The target is a HAD domain-containing protein from Verrucomicrobiaceae.

Target sequence: MSEGERTFRKVALPWMATRAIRGPILFLDIDGVLIAYPEDESMSPHFTPRCVEALKQVLRAVPELRIVFSSTWRLPEHVARLHEQWTAHGLPPELTLDSTPDTRRDDSVAMRTRRGVEIRAWLEAHPEVKRWVAIDDDREGMGGAIEEERCVFTDLRDGLTGEQATRVVAMLRETP

Starting binder sequence: MSRKERIVNMAMNYVAYFYDDEEADEIIARYNNGEIDEEEALEKLVERFPESKILRRLAKEVRE

Modelled complex:
Amino acid sequence: MSEGERTFRKVALPWMATRAIRGPILFLDIDGVLIAYPEDESMSPHFTPRCVEALKQVLRAVPELRIVFSSTWRLPEHVARLHEQWTAHGLPPELTLDSTPDTRRDDSVAMRTRRGVEIRAWLEAHPEVKRWVAIDDDREGMGGAIEEERCVFTDLRDGLTGEQATRVVAMLRETP
Amino acid sequence: MSRKERIVNMAMNYVAYFYDDEEADEIIARYNNGEIDEEEALEKLVERFPESKILRRLAKEVRE
């Protein structure tokens, strides 16, 4: 069986720092993580302040942490809105390191499980990264491509909670 | 507002903000006009934006 070379596009964030990767990595989703979608409310997709505060809890506890976006918000057609929300909620742009590759043009990558493949592709391109956690609300989107024990799965309705943030910190502090 | 109406409202707000798409606007108009129900509206939005995990989840929830 020939292994086809995957064609991935690097998604550049316009505000990203050019620093070398040294600290632990947080793969960060947006919908269902920083944005809660309560079933009984009609809300525009704007960052939920309590979810942002949960993320800030992580950032304060792990100051060397760098963020790699895994969300569709990282794509070129959406990234301006990501930047607007990030800065409007007081999140530091200098901690945003990178984005996972965009596999939309790769027919060998299934749509349903694309998220996990994109995170794994980033990790394979950065083998020096030993400490990482992924936060996402879509367990099925991982498709077994990355270790579930390195993931914190949120509920779409709640987003990231303070309790989950505490767990993320503990996981980031574990020696691999 | 019914549970299904709330779910469709979430989908409509999300689509209007995130995609700004003419075909999606037509789907929403058909729902608002009573031509299609909540389940049909979400099914069509998922078909239009198959990469959206949010729309996929809302479409699943509206059928529950």
């Amino acid at each position: 069986m020939s292994e086809g070379e995957r064609t991935f596009r690097k998604v550049a964030l316009p505000w990203m720092a050019t620093r070398a990767i040294r600290g632990p990595i947080l793969f960060l989703d947006i919908d269902g993580v920083l944005i809660a979608y309560p079933e009984d409310e009609s809300m525009s997709p704007h960052f939920t302040p309590r979810c942002v505060e949960a993320l800030k809890q992580v950032l304060r506890a792990v100051p060397e942490l760098r963020i790699v976006f895994s969300s569709t918000w990282r794509l070129p057609e959406h990234v301006a809105r990501l930047h607007e929300q990030w800065t409007a909620h007081g999140l530091p742009p200098e901690l945003t390191l990178d984005s996972t590759p965009d596999t939309r043009r790769d027919d060998s990558v299934a749509m349903r499980t694309r998220r996990g493949v994109e995170i794994r592709a980033w990790l394979e391109a950065h083998p020096e990264v030993k400490r990482w956690v992924a936060i996402d609300d879509d367990r099925e989107g991982m498709g077994g491509a990355i270790e579930e024990e390195r993931c914190v799965f949120t509920d779409l309705r709640d987003g990231l909670t303070g309790e989950q943030a505490t767990r993320v910190v503990a996981m980031l502090r574990e020696t691999p | 507002m019914s549970r299904k109406e709330r779910i469709v409202n979430m989908a409509m707000n999300y689509v209007a903000y995130f995609y700004d798409d003419e075909e999606a606007d037509e789907i929403i108009a058909r729902y608002n006009n009573g031509e299609i129900d909540e389940e049909e509206a979400l099914e069509k939005l998922v078909e239009r934006f198959p990469e959206s995990k949010i729309l996929r989840r809302l479409a699943k929830e509206v059928r529950e």

All structures and binding effects described here come from computer predictions, not laboratory measurements.

The binder's Ile54, in its fourth helix, rests against the target's Asp31 and Tyr37. Is my colleague right that I54W is predicted to bind more poorly than the starting design?

Prediction: Yes, your colleague is right. The variant cannot be placed reliably on the target, perhaps because the bulky indole does not fit where isoleucine sits. The starting design remains the parent sequence, meaning the best so far, which only an improvement replaces.

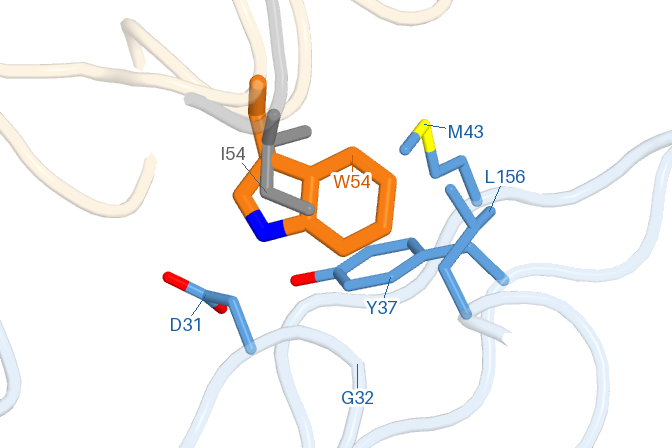
I54W near the target's Asp31, Tyr37 and Leu156, with the old side chain gray, the new one orange and target residues blue. Throughout, dashed lines are the polar contacts of just the one model drawn; the discussion ignores those that don't recur across predictions.

Tyr14, in the binder's first helix, hydrogen-bonds to the target's Asp31 and lies against it, Tyr37 and Pro45. Can I order Y14A without expecting to lose binding?

Prediction: No, binding likely drops. No dependable binding arrangement emerges. Alanine's methyl group probably leaves empty the space that the ring fills.

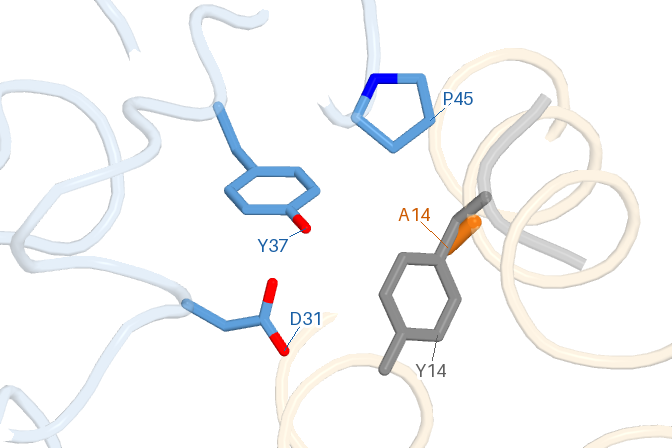
Y14A with the target's Asp31, Tyr37 and Pro45.

The binder's Phe18, one turn along, touches the target's Trp73 and His78, and its backbone hydrogen-bonds to Arg81. What happens to predicted binding with F18Y?

Prediction: It likely stays put. Tyrosine keeps those contacts and adds a hydrogen bond to the target's Thr72, but the binder's Tyr14 loses its bond to Asp31. The gain and loss may cancel.

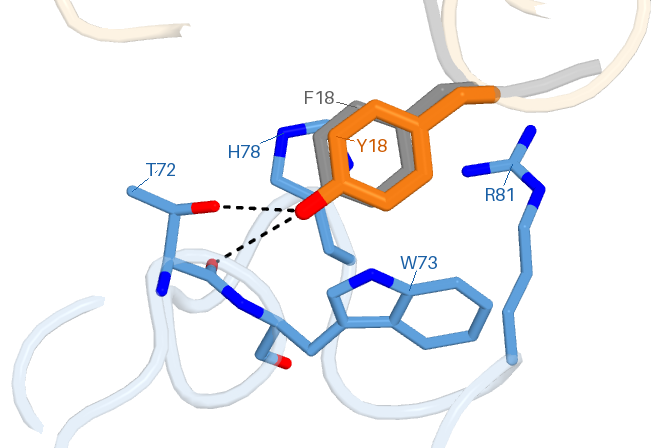
F18Y with the target's Thr72, Trp73, His78 and Arg81.

The binder's neighboring Tyr17 leans on the target's Pro45, His46 and Arg81, hydrogen-bonding to Gln85 and, through its backbone, Arg81. Is Y17F predicted to be a stronger binder than the parent sequence?

Prediction: No, equivalent. Phenylalanine still meets the target's Pro45 and His46 but gives up Arg81 and Gln85, suggesting that the hydroxyl is dispensable.

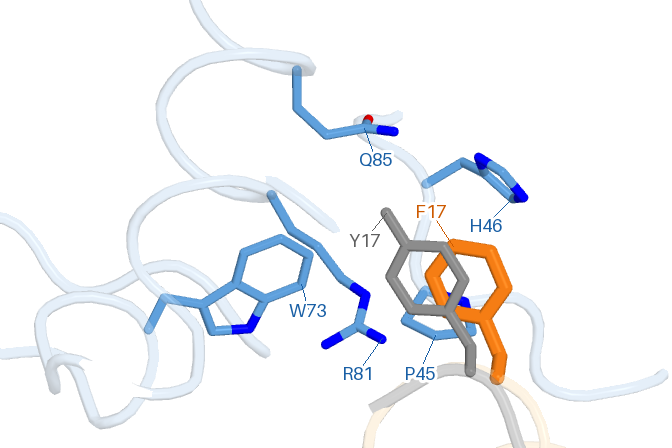
Y17F with the target's Pro45, His46, Arg81 and Gln85.

Arg6, early in the binder's first helix, only grazes the target's Glu39. My colleague expects R6P to weaken binding; do you agree?

Prediction: Yes, binding is expected to weaken, and the variant's position on the target becomes uncertain. So faint a contact hardly explains this. More likely, proline, which lacks a backbone amide hydrogen, disrupts the helix.

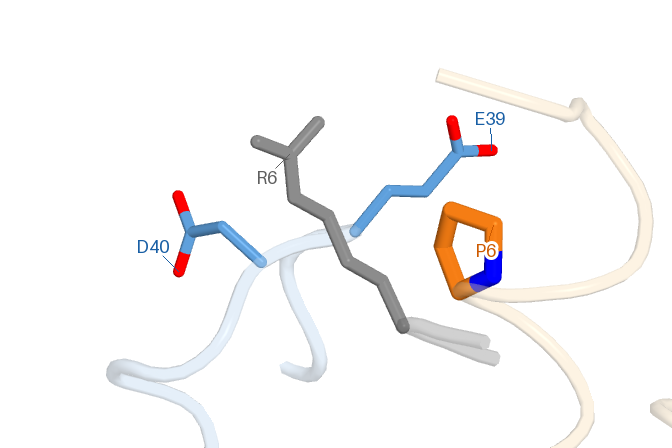
R6P with the target's Glu39 and Asp40.

Midway along that helix, the binder's Asn13 hydrogen-bonds to the target's Ser42 and touches Met43. Can I order N13H and expect to keep binding?

Prediction: Yes, binding should hold steady. Histidine bonds to the backbone of the target's Met43 instead, apparently an even trade along this loop.

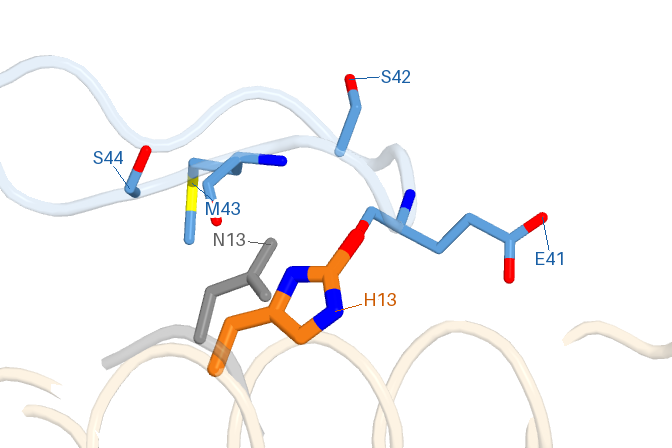
N13H with the target's Ser42 and Met43.

Near the binder's N-terminus, Arg3 forms a salt bridge with the target's Glu39. What does R3E do to predicted binding?

Prediction: It likely changes little. Glutamate finds no lasting partner, and the binder's Met10 and Arg57 lose contact with the target's Tyr37 and Asp137, respectively. Tolerance of a charge reversal suggests that the bridge contributes little in this design.

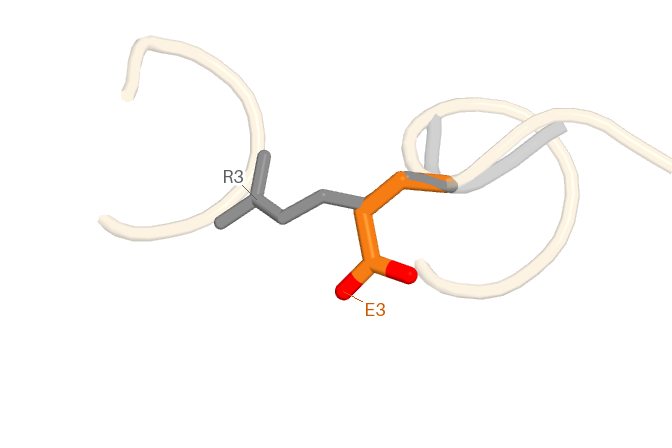
R3E, with the old binder laid onto the new pose and no target residue near enough to draw.

Pro50, in the loop before the binder's fourth helix, sits against the target's Met111. Is P50D expected to bind more strongly than the parent sequence?

Prediction: No, about equally. Aspartate also touches the target's Met111, so this contact does not seem to require proline's ring.

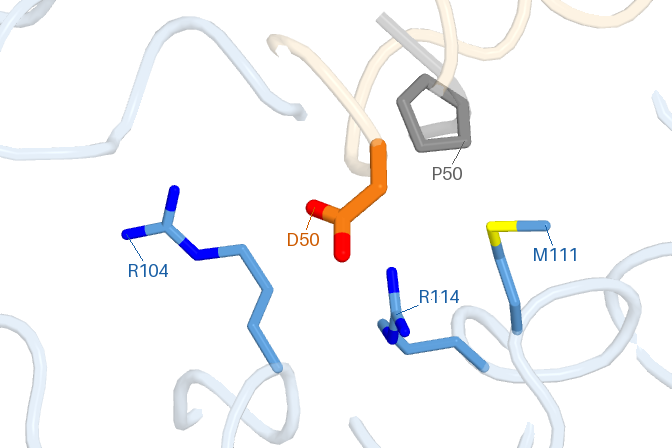
P50D with the target's Arg104, Met111 and Arg114.

In the fourth helix, the binder's Arg57 forms salt bridges with the target's Asp137 and Asp138, bonds to the Asp137 backbone and touches Leu156. Is it true, as my colleague thinks, that R57E lowers predicted binding?

Prediction: No, binding is comparable. Glutamate retains only the contact with the target's Leu156. The contacts do not explain why losing both bridges costs so little.

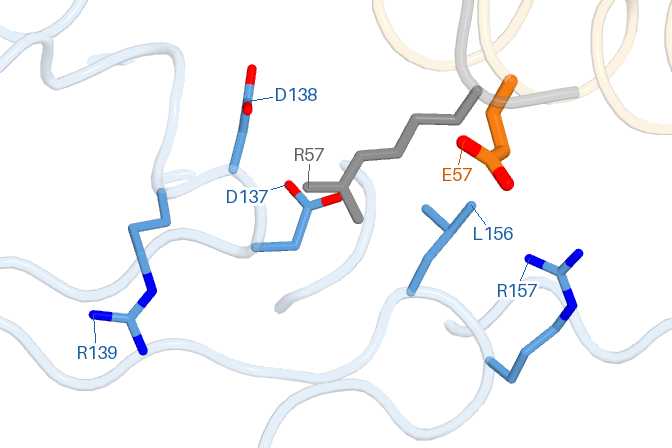
R57E with the target's Asp137, Asp138, Leu156 and Arg157.

This step returns to the binder's Arg3 and its salt bridge with the target's Glu39. Can I order R3Y without a predicted loss of binding?

Prediction: Yes, binding should be maintained. Tyrosine merely brushes the target's Glu39, again suggesting that this parent sequence can spare the bridge.

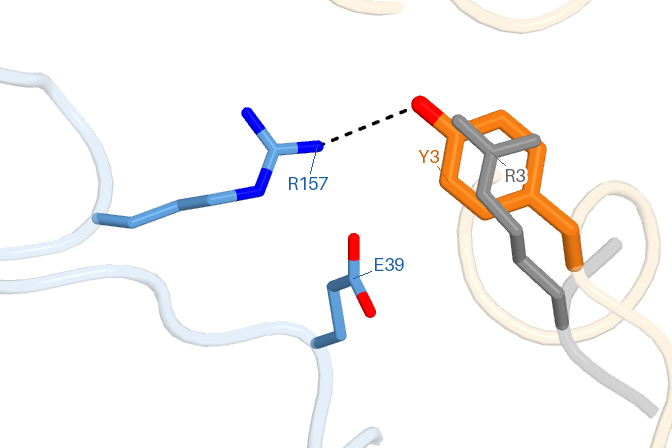
R3Y with the target's Glu39 and Arg157.

R3K puts a different positive side chain in place of the binder's Arg3, the partner of the target's Glu39. What happens to predicted binding?

Prediction: It likely stays where it is. Lysine makes no persistent contact despite its charge, consistent with a loosely engaged helix end.

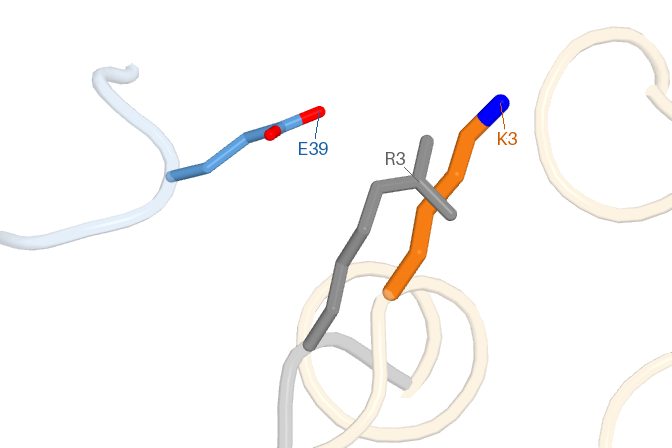
R3K with the target's Glu39.

The binder's Tyr14 sits among the target's Asp31, Tyr37 and Pro45, hydrogen-bonding to the aspartate. Is Y14E predicted to outperform the parent sequence?

Prediction: No, it is expected to be far weaker, with no trustworthy placement on the target. Like alanine, glutamate removes the ring, and it would also put a negative charge beside the target's Asp31, which may explain the larger loss.

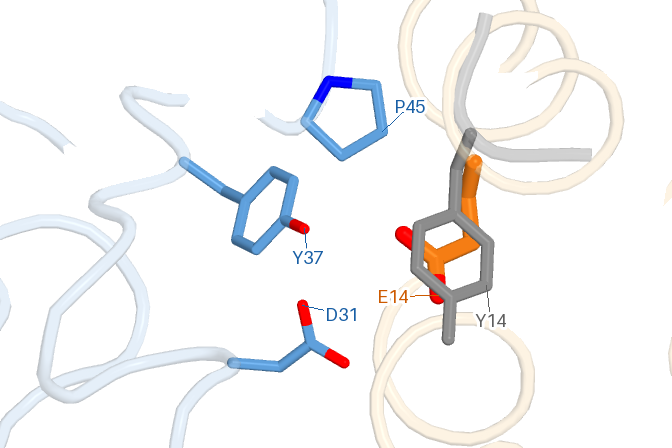
Y14E laid onto the earlier design's pose, with the target's Asp31, Tyr37 and Pro45.

Met10, in the binder's first helix, lies against the target's Tyr37 and Glu39. My colleague expects M10S to bind more poorly; what is your opinion?

Prediction: No, it is expected to bind more strongly. Serine hydrogen-bonds to the backbone of the target's Met43, while the binder's Arg6 now bonds to the Glu39 backbone and touches Glu41. A small polar side chain probably lets this target loop settle against the helix. M10S joins the parent sequence.

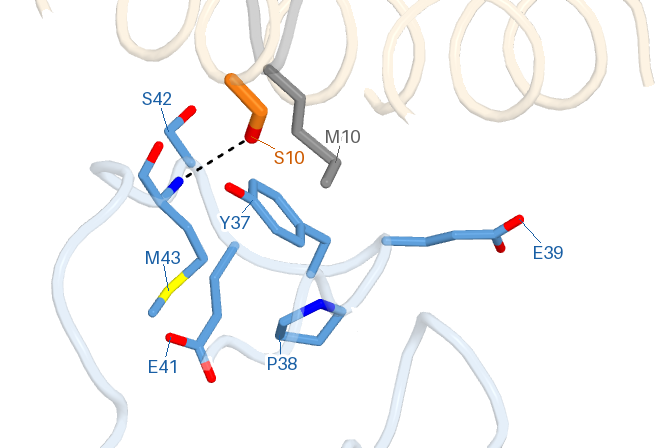
M10S with the target's Tyr37, Glu39, Glu41 and Met43.

The binder's Tyr17 now contacts the target's Pro45, His46, Trp73 and Arg81, with hydrogen bonds to Gln85 and Arg81. Can I order Y17G and expect binding to hold?

Prediction: No, binding likely falls. Glycine keeps only its backbone bond to the target's Arg81, and the binder's Arg6 loses its hold on Glu39 through Glu41. Since phenylalanine is tolerated in an earlier step, the ring seems to be what counts, though glycine may also loosen the helix.

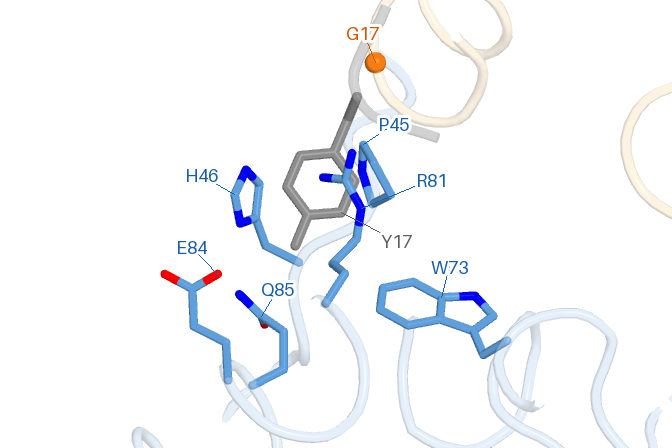
Y17G with the target's Pro45, His46, Trp73, Arg81 and Gln85.

In the parent sequence carrying M10S, the binder's Arg3 still pairs with the target's Glu39. What happens to predicted binding with R3Y here?

Prediction: It likely goes down. Tyrosine has no stable contact, the binder's Arg6 leaves the target's Asp40 and Glu41, and Asn13 loses a bond to the Met43 backbone. New contacts elsewhere apparently do not compensate. The previously dispensable bridge may now help secure the rearranged contacts with this loop.

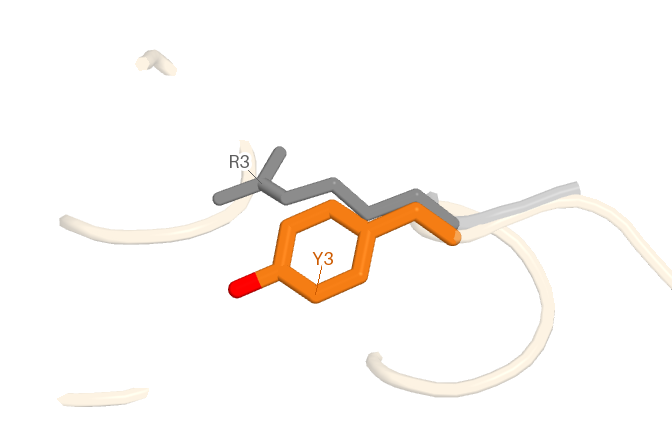
R3Y, with the old binder laid onto the new pose and no target residue within drawing range.

The binder's Phe18 now touches the target's Thr72, Trp73 and His78, and its backbone bonds to His78 and Arg81. Is F18Y predicted to be a stronger binder in this setting?

Prediction: No, weaker. Tyrosine again hydrogen-bonds to the target's Thr72, but the bond to Arg81 disappears, and the binder's Tyr14 no longer presses against Asp31. Both tyrosine steps disturb Tyr14, so accommodating the hydroxyl may shift the helix, at a greater cost in this parent sequence.

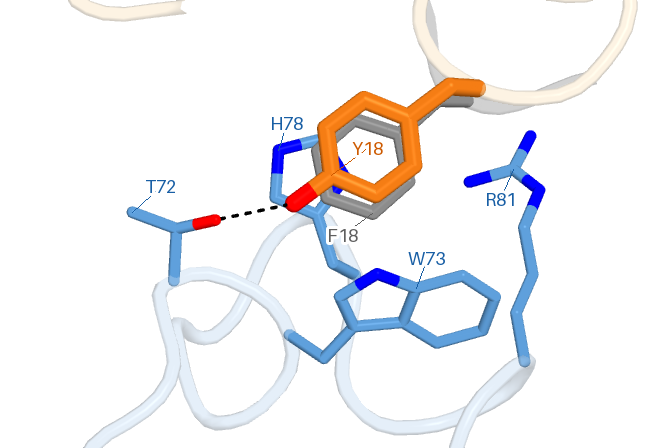
F18Y in the M10S background, with the target's Thr72, Trp73, His78 and Arg81.

Leu58, in the binder's fourth helix, makes no lasting contact with the target. Is my colleague right to expect poorer binding from L58F?

Prediction: No, binding is expected to strengthen. Phenylalanine reaches the target's Tyr37, probably extending the nonpolar contact that the binder's Ile54 makes there. L58F is carried forward alongside M10S.

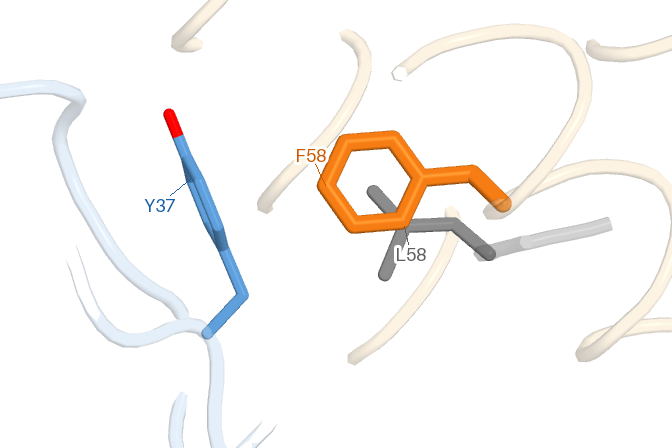
L58F with the target's Tyr37.

Ile7, in the binder's first helix, has no regular partner on the target. Can I order I7R without worrying about predicted binding?

Prediction: Yes, binding should improve. Arginine hydrogen-bonds to the backbone of the target's Tyr37 and lies along Tyr37 and Glu39. Its reach and positive charge plausibly suit this acidic loop. I7R enters the parent sequence.

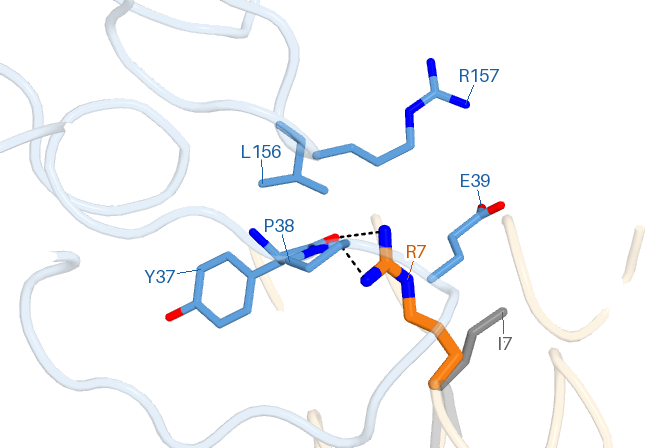
I7R with the target's Tyr37, Pro38 and Glu39.

The binder's Phe18 still meets the target's Thr72, Trp73 and His78, with backbone bonds to His78 and Arg81. What happens to predicted binding with F18M?

Prediction: It likely goes up. Methionine keeps both backbone bonds and the contacts with the target's Trp73 and His78, but no longer touches Thr72. No added contact explains the gain; a slimmer, flexible side chain may simply fit better than either ring. F18M is kept.

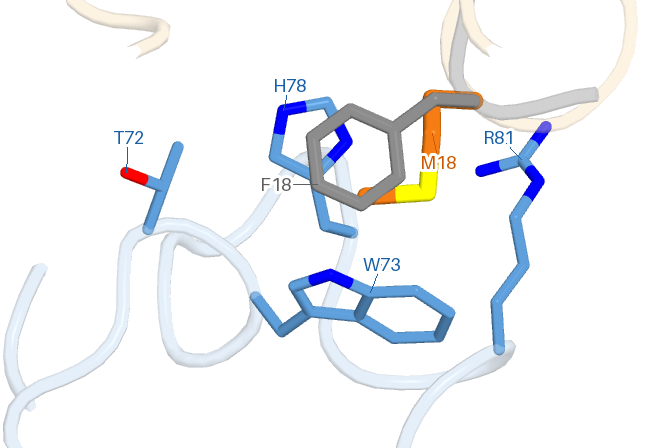
F18M with the target's Thr72, Trp73, His78 and Arg81.

The best design overall carries I7R+M10S+F18M+L58F. It is predicted to bind far better than the starting design, with a confidently modelled interface.

Final binder sequence: MSRKERRVNSAMNYVAYMYDDEEADEIIARYNNGEIDEEEALEKLVERFPESKILRRFAKEVRE

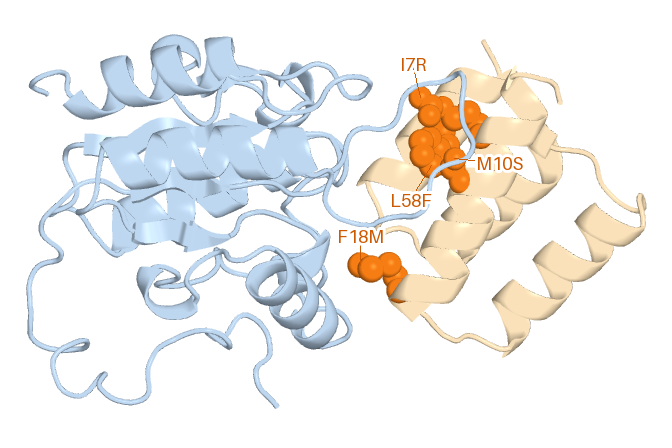
The final complex, with the target pale blue, the binder pale orange and side chains that differ from the start as orange spheres.

What does this target want from a binder?

The predictions favor an intact first helix with tyrosine at binder position 14, beside the target's Asp31 and Pro45, an aromatic ring at 17 against Pro45 and His46, and flexible, nonpolar methionine at 18 against Trp73 and His78. Along the target's loop from Tyr37 to Met43, they favor hydrogen bonds to the backbone, supplied by small, polar Ser10 and long-reaching Arg6 and Arg7. In the binder's fourth helix, Ile54 and Phe58 provide nonpolar contact with the target's Tyr37. The binder's Lys53 forms salt bridges with the target's Asp29, Asp136 and Asp137, but no step tests its importance.

The predictions disfavor proline at binder position 6, alanine or especially glutamate at 14, glycine at 17 and tryptophan at 54. Positions 3, 13, 50 and 57 tolerate the substitutions tried in the starting design, but tolerance can depend on the rest of the sequence: once Ser10 is present, tyrosine at either 3 or 18 is predicted to weaken binding.